Substitutions in a nanobody designed against an Ustilago NAD(P)-binding domain-containing protein

The target, an NAD(P)-binding domain-containing protein from an unclassified Ustilago, or possibly one domain of it: MSSTPLSIFVIRGHGKVALHFTRQAAARGHKIFSMIRQPEHASDLPSGPTSDSVQPVIASLEQSSVSDIASLFTKYSPNIILFSAGAGGKGGPERTKTVDEHGAIKVFDVFKLLS

The starting binder, a nanobody (VHH) of 126 residues: QVQLVESGGGLVQAGGSLRLSCAVSGRTSNIYNMGWFRQAPGKEREFVATIIPAVDFTLYADSVKGRFTISRDTAKNMVFLQMNSLKIEDTALYYCAVSQSSIIFDIGSPGNYDYWGQGTQVTVSS

Here is the predicted structure of the unmutated complex.
Amino acid sequence: MSSTPLSIFVIRGHGKVALHFTRQAAARGHKIFSMIRQPEHASDLPSGPTSDSVQPVIASLEQSSVSDIASLFTKYSPNIILFSAGAGGKGGPERTKTVDEHGAIKVFDVFKLLS
Amino acid sequence: QVQLVESGGGLVQAGGSLRLSCAVSGRTSNIYNMGWFRQAPGKEREFVATIIPAVDFTLYADSVKGRFTISRDTAKNMVFLQMNSLKIEDTALYYCAVSQSSIIFDIGSPGNYDYWGQGTQVTVSS
Repeated sequence: MSSTPLSIFVIRGHGKVALHFTRQAAARGHKIFSMIRQPEHASDLPSGPTSDSVQPVIASLEQSSVSDIASLFTKYSPNIILFSAGAGGKGGPERTKTVDEHGAIKVFDVFKLLS
Repeated sequence: QVQLVESGGGLVQAGGSLRLSCAVSGRTSNIYNMGWFRQAPGKEREFVATIIPAVDFTLYADSVKGRFTISRDTAKNMVFLQMNSLKIEDTALYYCAVSQSSIIFDIGSPGNYDYWGQGTQVTVSS
């Protein structure tokens, strides 16, 4: 296992799983770009070893075009992109999964564009 | 191709412990996510635990949090599930699964994972 620091872009960064992930990854020295819709949620993001360990990115997956998201990934060049979904208990309704699927398609389209 | 082989299942008394192992072989570069799922008869496959090896991140289903621990061998592509304080409702066929995508979505969903083992049976008796 490599211990080289990674760069991770977290979609829906204020979610329960995303915050949990961000806390663990930042504590291990990785760089986290946490995409959140509401600027006031930035204060809920975990801290890491440095002030730059976790960086909020104010954006909305729903409101952003494929081009907007591609610009973010080009700017930050993440090694890993994480969409958070609740893993505790039962999953959400099928319709909630469908909304997340639309967001995932947008991210996959961006990923194809950049590769 | 990636091959997964689970082992360590068996019959155990409630309150007891088991350790499951999963050996990952084949084209094992770029494995970004490893996890354990389980399926009891007549039920859908459900998430148990997952690890993202590159960052050593772990996540557990609420029903097993505090009792189960996912880990990996840092030298090899092996993943383990230490199961303590076992309950009758933990009885299930346990599957190991991995993903080779650097885009990790719905980390607790079976659809996130590309390769699956055959499963190992865990039976907890009263």

The site combined a target strand, I80 to F83, with helical surfaces around F21 and F111. The binder's CDR3 loop paired with the strand through backbone hydrogen bonds and reached target V107, F108 and F111, while CDR2 lay against the helix running from V17 to R28. Numbering is sequential along each chain and follows no antibody scheme. All structures and binding effects described here were predicted, not measured.

1. The first mutant changed I to R at position 104, in CDR3. The isoleucine had rested against target I80 and L82, its backbone hydrogen-bonded to I81 and F83. Computed against the starting design, the substitution was strongly negative for binding. No reliable bound structure emerged, plausibly because a long, charged side chain suited this hydrophobic stretch poorly.

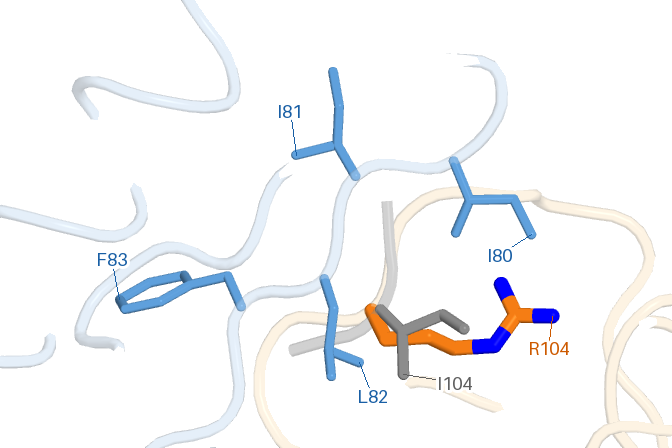
I to R at position 104 beside target I80 to F83, with the old side chain gray, the new one orange and target residues blue. These views use one predicted model apiece and draw its polar contacts as dashes; a bond that most other predictions lack is treated as absent in the text.

2. V to F at position 55 replaced a CDR2 valine that touched target F21 and H30. Applied to this binder, it was predicted to be highly detrimental to binding. The mutant could not be placed on the target with confidence. Both residues are hydrophobic, so the ring's size or shape was the likely difficulty.

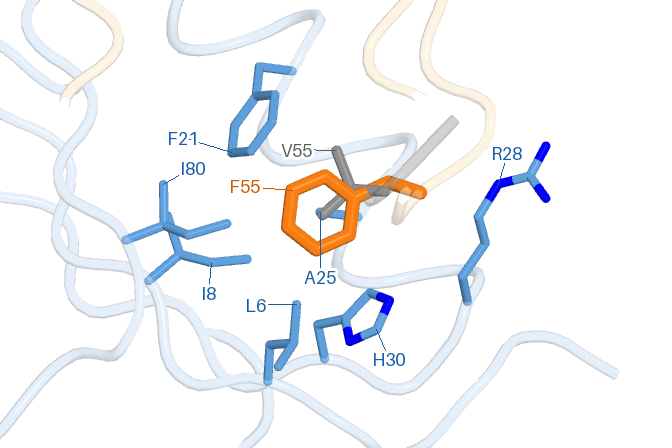
V to F at position 55, with target residues including F21, A25 and H30.

3. S to V at position 102 altered a CDR3 residue whose backbone bonded to that of target I81. The predicted affinity roughly equalled that of the running best, and serine stayed. Valine preserved the bond and reached target F111, but the added hydrophobic contact apparently counted for little.

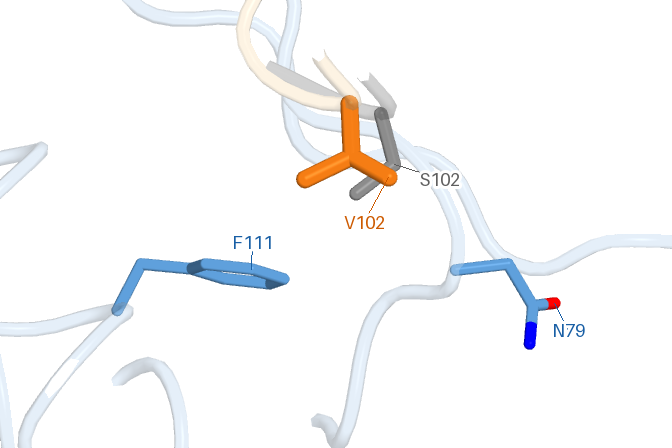
S to V at position 102, near target N79 and F111.

4. I to F at position 104 put a ring in place of the isoleucine lying on target I80 and L82. On this prediction, the substitution would make binding weaker. Phenylalanine kept those contacts and the backbone pairing, but binder Y32 lost target I80 and binder L59 lost target V17. Accommodating the ring may have disturbed the fit elsewhere.

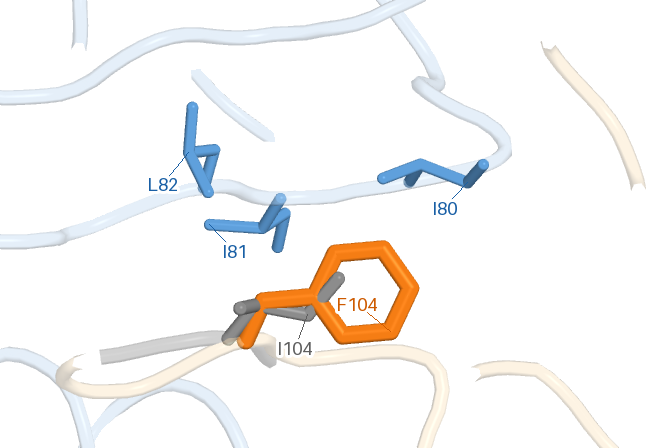
I to F at position 104, beside target I80, I81 and L82.

5. F to N at position 57 exchanged a CDR2 ring that lay against target H20, F21 and Q24. In this mutant, predicted recognition of the target was far poorer. The model gave no dependable binding arrangement. A small polar amide probably could not cover the helix as the broad aromatic face had.

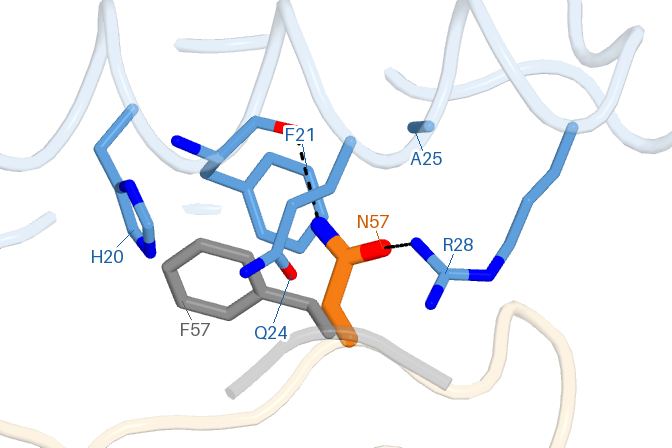
F to N at position 57, with target residues including H20, F21 and Q24.

6. I to F at position 103 enlarged a CDR3 side chain seated among target I81, V107, F108 and F111. Computed against the running best, still the starting design, it was positive for binding and was carried forward. Phenylalanine retained those neighbours and added target F83, suggesting that it filled the hydrophobic space between strand and helix more fully. The same exchange thus had opposite predicted effects at adjacent positions.

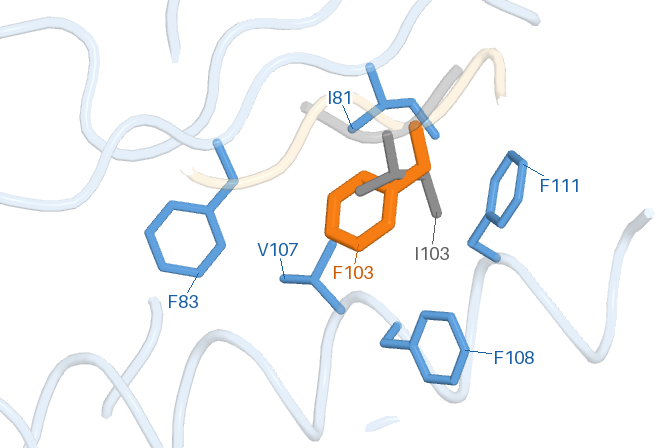
I to F at position 103, among target I81, F83, V107, F108 and F111.

7. This mutant paired L to Q at position 59, in CDR2, with S to G at position 109, in CDR3. The leucine had grazed target V17 and H20, and the serine had no consistent target contact. Together the substitutions were predicted to be about neutral for binding, and the pair was not kept. Q59 brushed target V17, while G109 made no lasting contact. Binder V55 gained a backbone hydrogen bond to target R28 and binder I107 met target L82, but binder D56 lost its packing and salt bridge with R28. These changes may have offset one another.

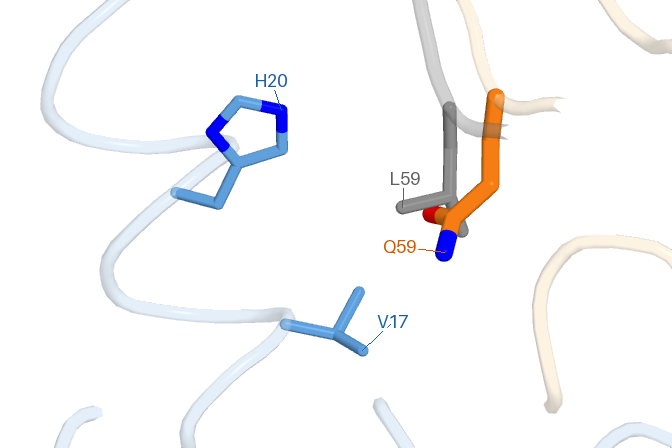
L to Q at position 59, near target V17 and H20.

8. D to G at position 56, in CDR2, came together with S to G at position 109. The aspartate had lain against target R28 in a salt bridge, while the serine had no regular partner on the target. The predicted affinity exceeded that of the running best, and both substitutions were carried forward. G56 only skimmed target Q24 and R28, and G109 remained unengaged. Binder V55 reached target I8 and traded packing on H30 for a backbone hydrogen bond to it. Binder I107 met target V17, and binder I52 left target F21. Glycine may have let CDR2 settle differently, but neither substitution was tested alone, so the gain belonged to the pair.

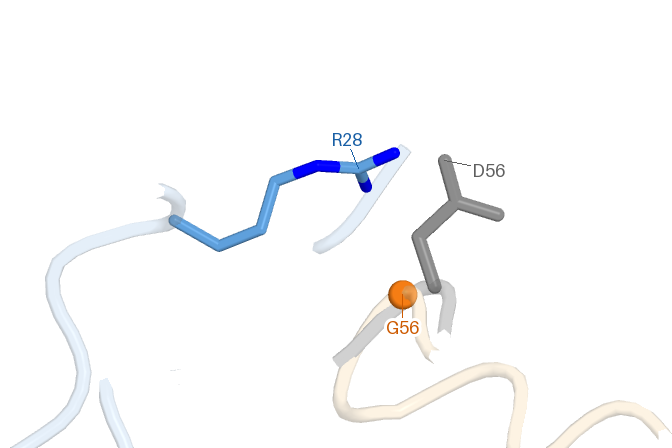
D to G at position 56, beside target R28.

9. G to P at position 108 changed a CDR3 residue with no persistent target contact. On this prediction, binding would be stronger, and the mutant became the running best. Proline touched target V17 only lightly, while binder I107 gave up V17 and gained a backbone hydrogen bond to target S84. Because proline restricts the backbone, it may have held the loop in a shape suited to the site.

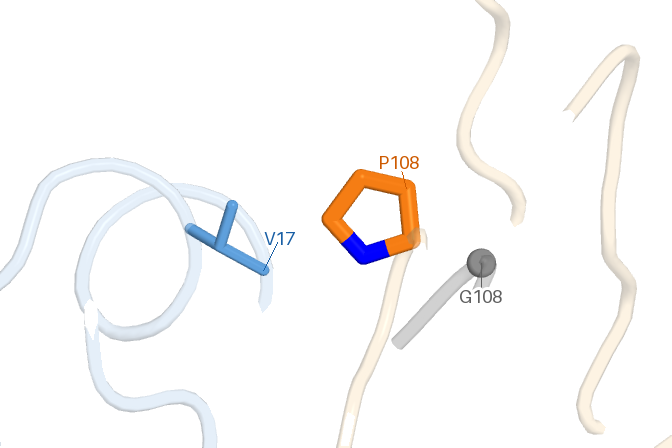
G to P at position 108, near target V17.

10. S to T at position 102 added a methyl group to a residue that by now touched target I80 as well as bonding to I81. Modelled recognition of the target was essentially intact, and serine was retained. Threonine made the same contacts, although binder Y32 lost target I80. As with valine, the backbone bond seemed to matter more than the side chain.

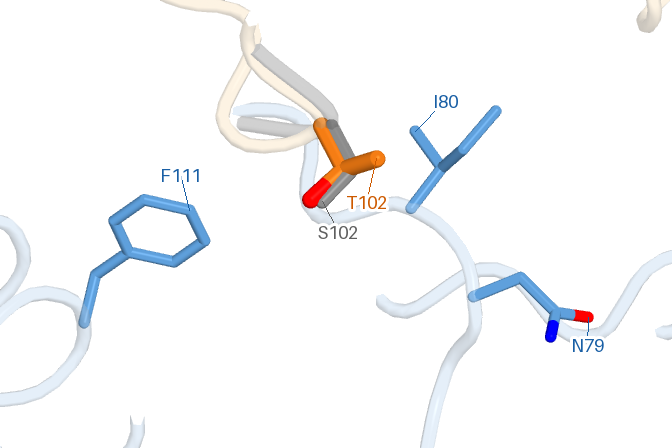
S to T at position 102, near target N79, I80 and F111.

11. A to T at position 54 altered a CDR2 residue whose backbone hydrogen-bonded to target H30. Computed against the running best, the outcome was about flat for binding, so alanine stayed. Threonine kept the bond, which presumably depended little on which of these side chains was present.

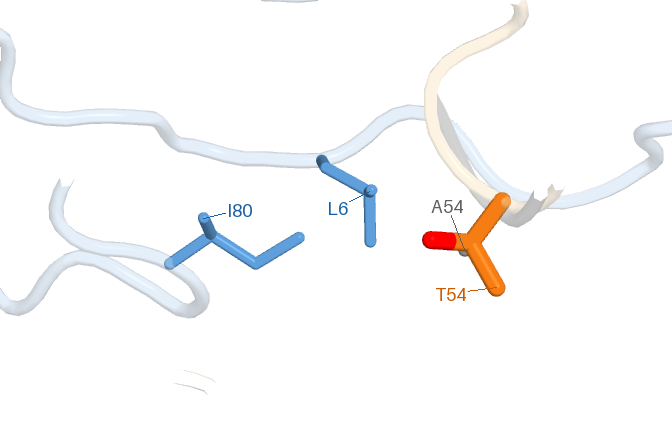
A to T at position 54, near target L6 and I80.

12. G to E at position 56 placed an acidic side chain where glycine had lightly contacted target Q24 and R28. Applied to this binder, it was predicted to be detrimental to binding. Glutamate lay against R28 and formed a salt bridge, and packing returned between binder I52 and target F21 and between binder V55 and target H30. However, V55 lost target I8 and A25, and binder A54 lost its bond to H30. The arrangement resembled the earlier one with aspartate, suggesting that the salt bridge came at the expense of a better-seated loop.

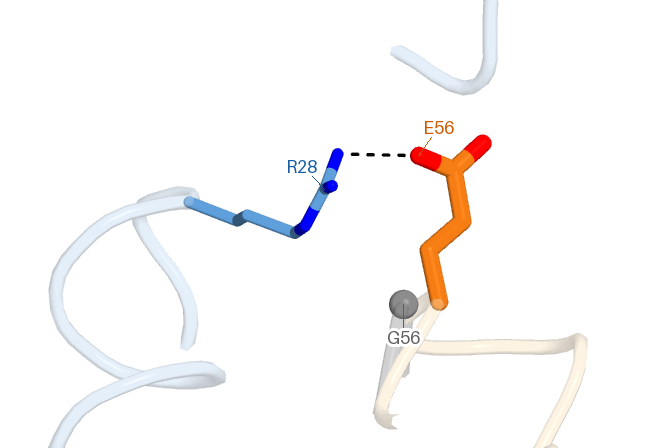
G to E at position 56, beside target R28.

13. F to Y at position 103 added a hydroxyl to the ring surrounded by target I81, F83, V107, F108 and F111. The predicted affinity trailed that of the running best. The binder shifted, leaving tyrosine in contact with only I81 and F111. Binder Y32 and S102 no longer lay against target I80, though binder I107 gained target L82. The hydrophobic pocket probably offered the hydroxyl no suitable partner.

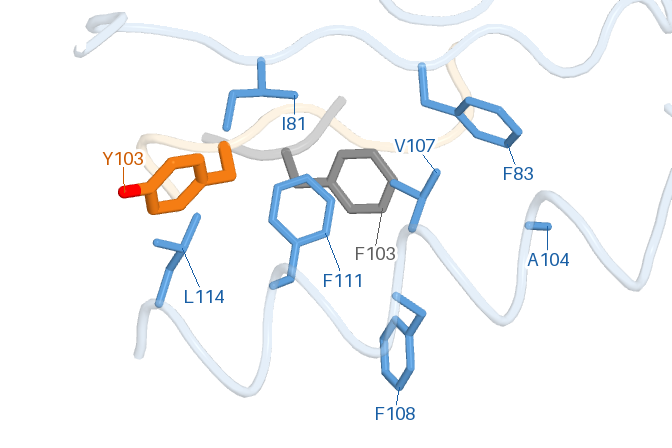
F to Y at position 103, with target residues including I81, F83, V107, F108 and F111.

14. T to I at position 58 changed a CDR2 residue whose backbone hydrogen-bonded to target Q24. On this prediction, binding would be little different, and threonine stayed. Isoleucine maintained that bond, which may explain the tolerance, although binder I107 lost its bond to target S84.

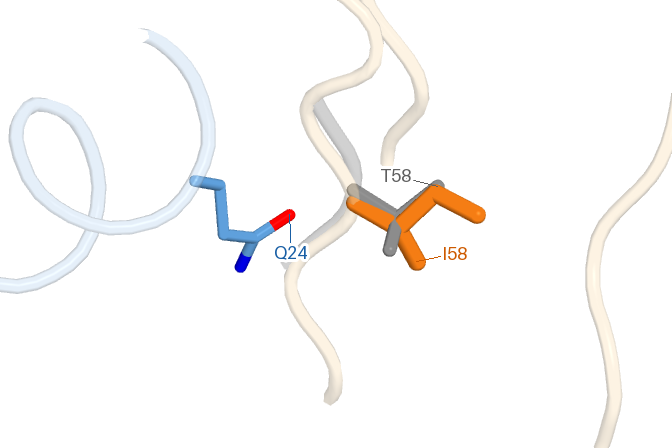
T to I at position 58, beside target Q24.

15. V to K at position 55 replaced a valine now nestled against target I8, F21 and A25, with its backbone bonded to H30. Predicted recognition of the target was far poorer in this mutant. No trustworthy complex was obtained. Lysine's length and charge were both plausible causes, and together with the phenylalanine result this pointed to a tight hydrophobic space.

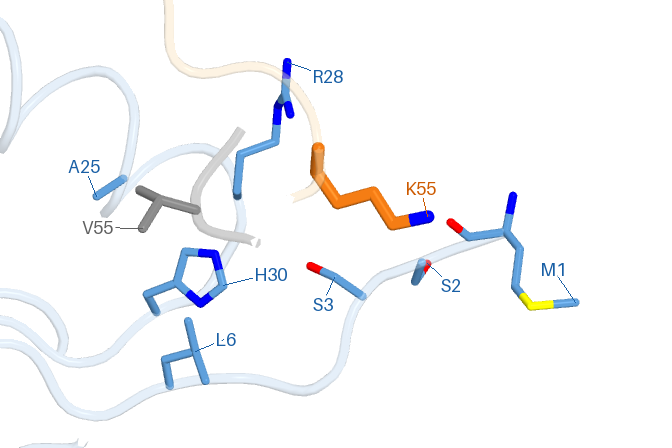
V to K at position 55, overlaid on the earlier design's pose, with target residues including L6, A25, R28 and H30.

16. T to P at position 58 again replaced the threonine bonded through its backbone to target Q24. Computed against the running best, the substitution was strongly negative for binding. Proline made no sustained target contact. Binder V55 lost target I8 and its bond to H30, bonding to R28 instead, and binder S102 came away from target I80. Since isoleucine was tolerated here, the likely cause was proline's constrained backbone or its missing amide hydrogen.

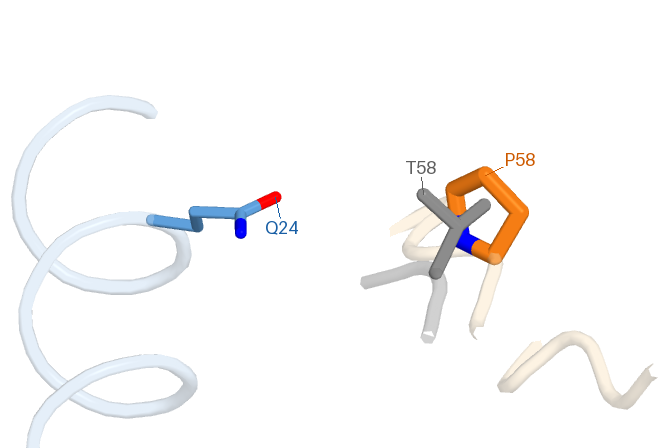
T to P at position 58, beside target Q24.

The best design overall was mutant 9, whose predicted binding was far better than the start's and whose interface was modelled with confidence. It carried D to G at position 56, I to F at position 103, G to P at position 108 and S to G at position 109.

Its sequence: QVQLVESGGGLVQAGGSLRLSCAVSGRTSNIYNMGWFRQAPGKEREFVATIIPAVGFTLYADSVKGRFTISRDTAKNMVFLQMNSLKIEDTALYYCAVSQSSFIFDIPGPGNYDYWGQGTQVTVSS

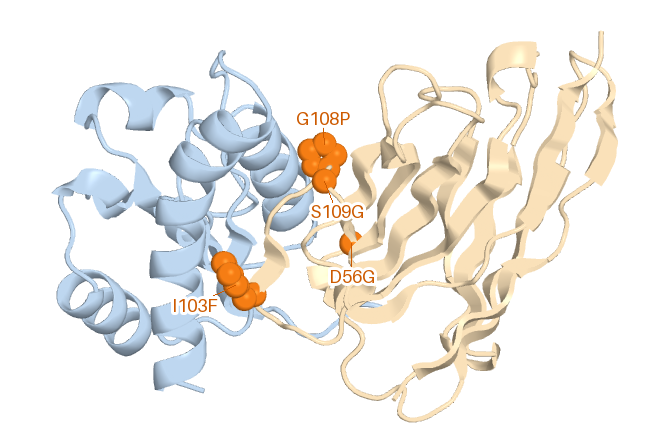
The whole final complex, with the target pale blue, the binder pale orange and side chains differing from the start shown as orange spheres.

Against this target, the predictions favored a CDR3 that paired its backbone with target I81 and F83 and presented well-fitted hydrophobic side chains. Binder position 103 preferred phenylalanine to the smaller isoleucine or the more polar tyrosine, whereas position 104 preferred isoleucine to phenylalanine and, by a wide margin, to arginine. Proline was favored over glycine at binder position 108.

In CDR2, the predictions favored a compact hydrophobic valine at 55, an aromatic ring at 57, and glycine over glutamate at 56, despite the salt bridge available from target R28. Binder positions 54, 58 and 102 bonded through their backbones and accepted modest side-chain changes without predicted gain. The changes they most disfavored were bulk or positive charge at 55, a small polar residue at 57, proline at 58 and positive charge at 104.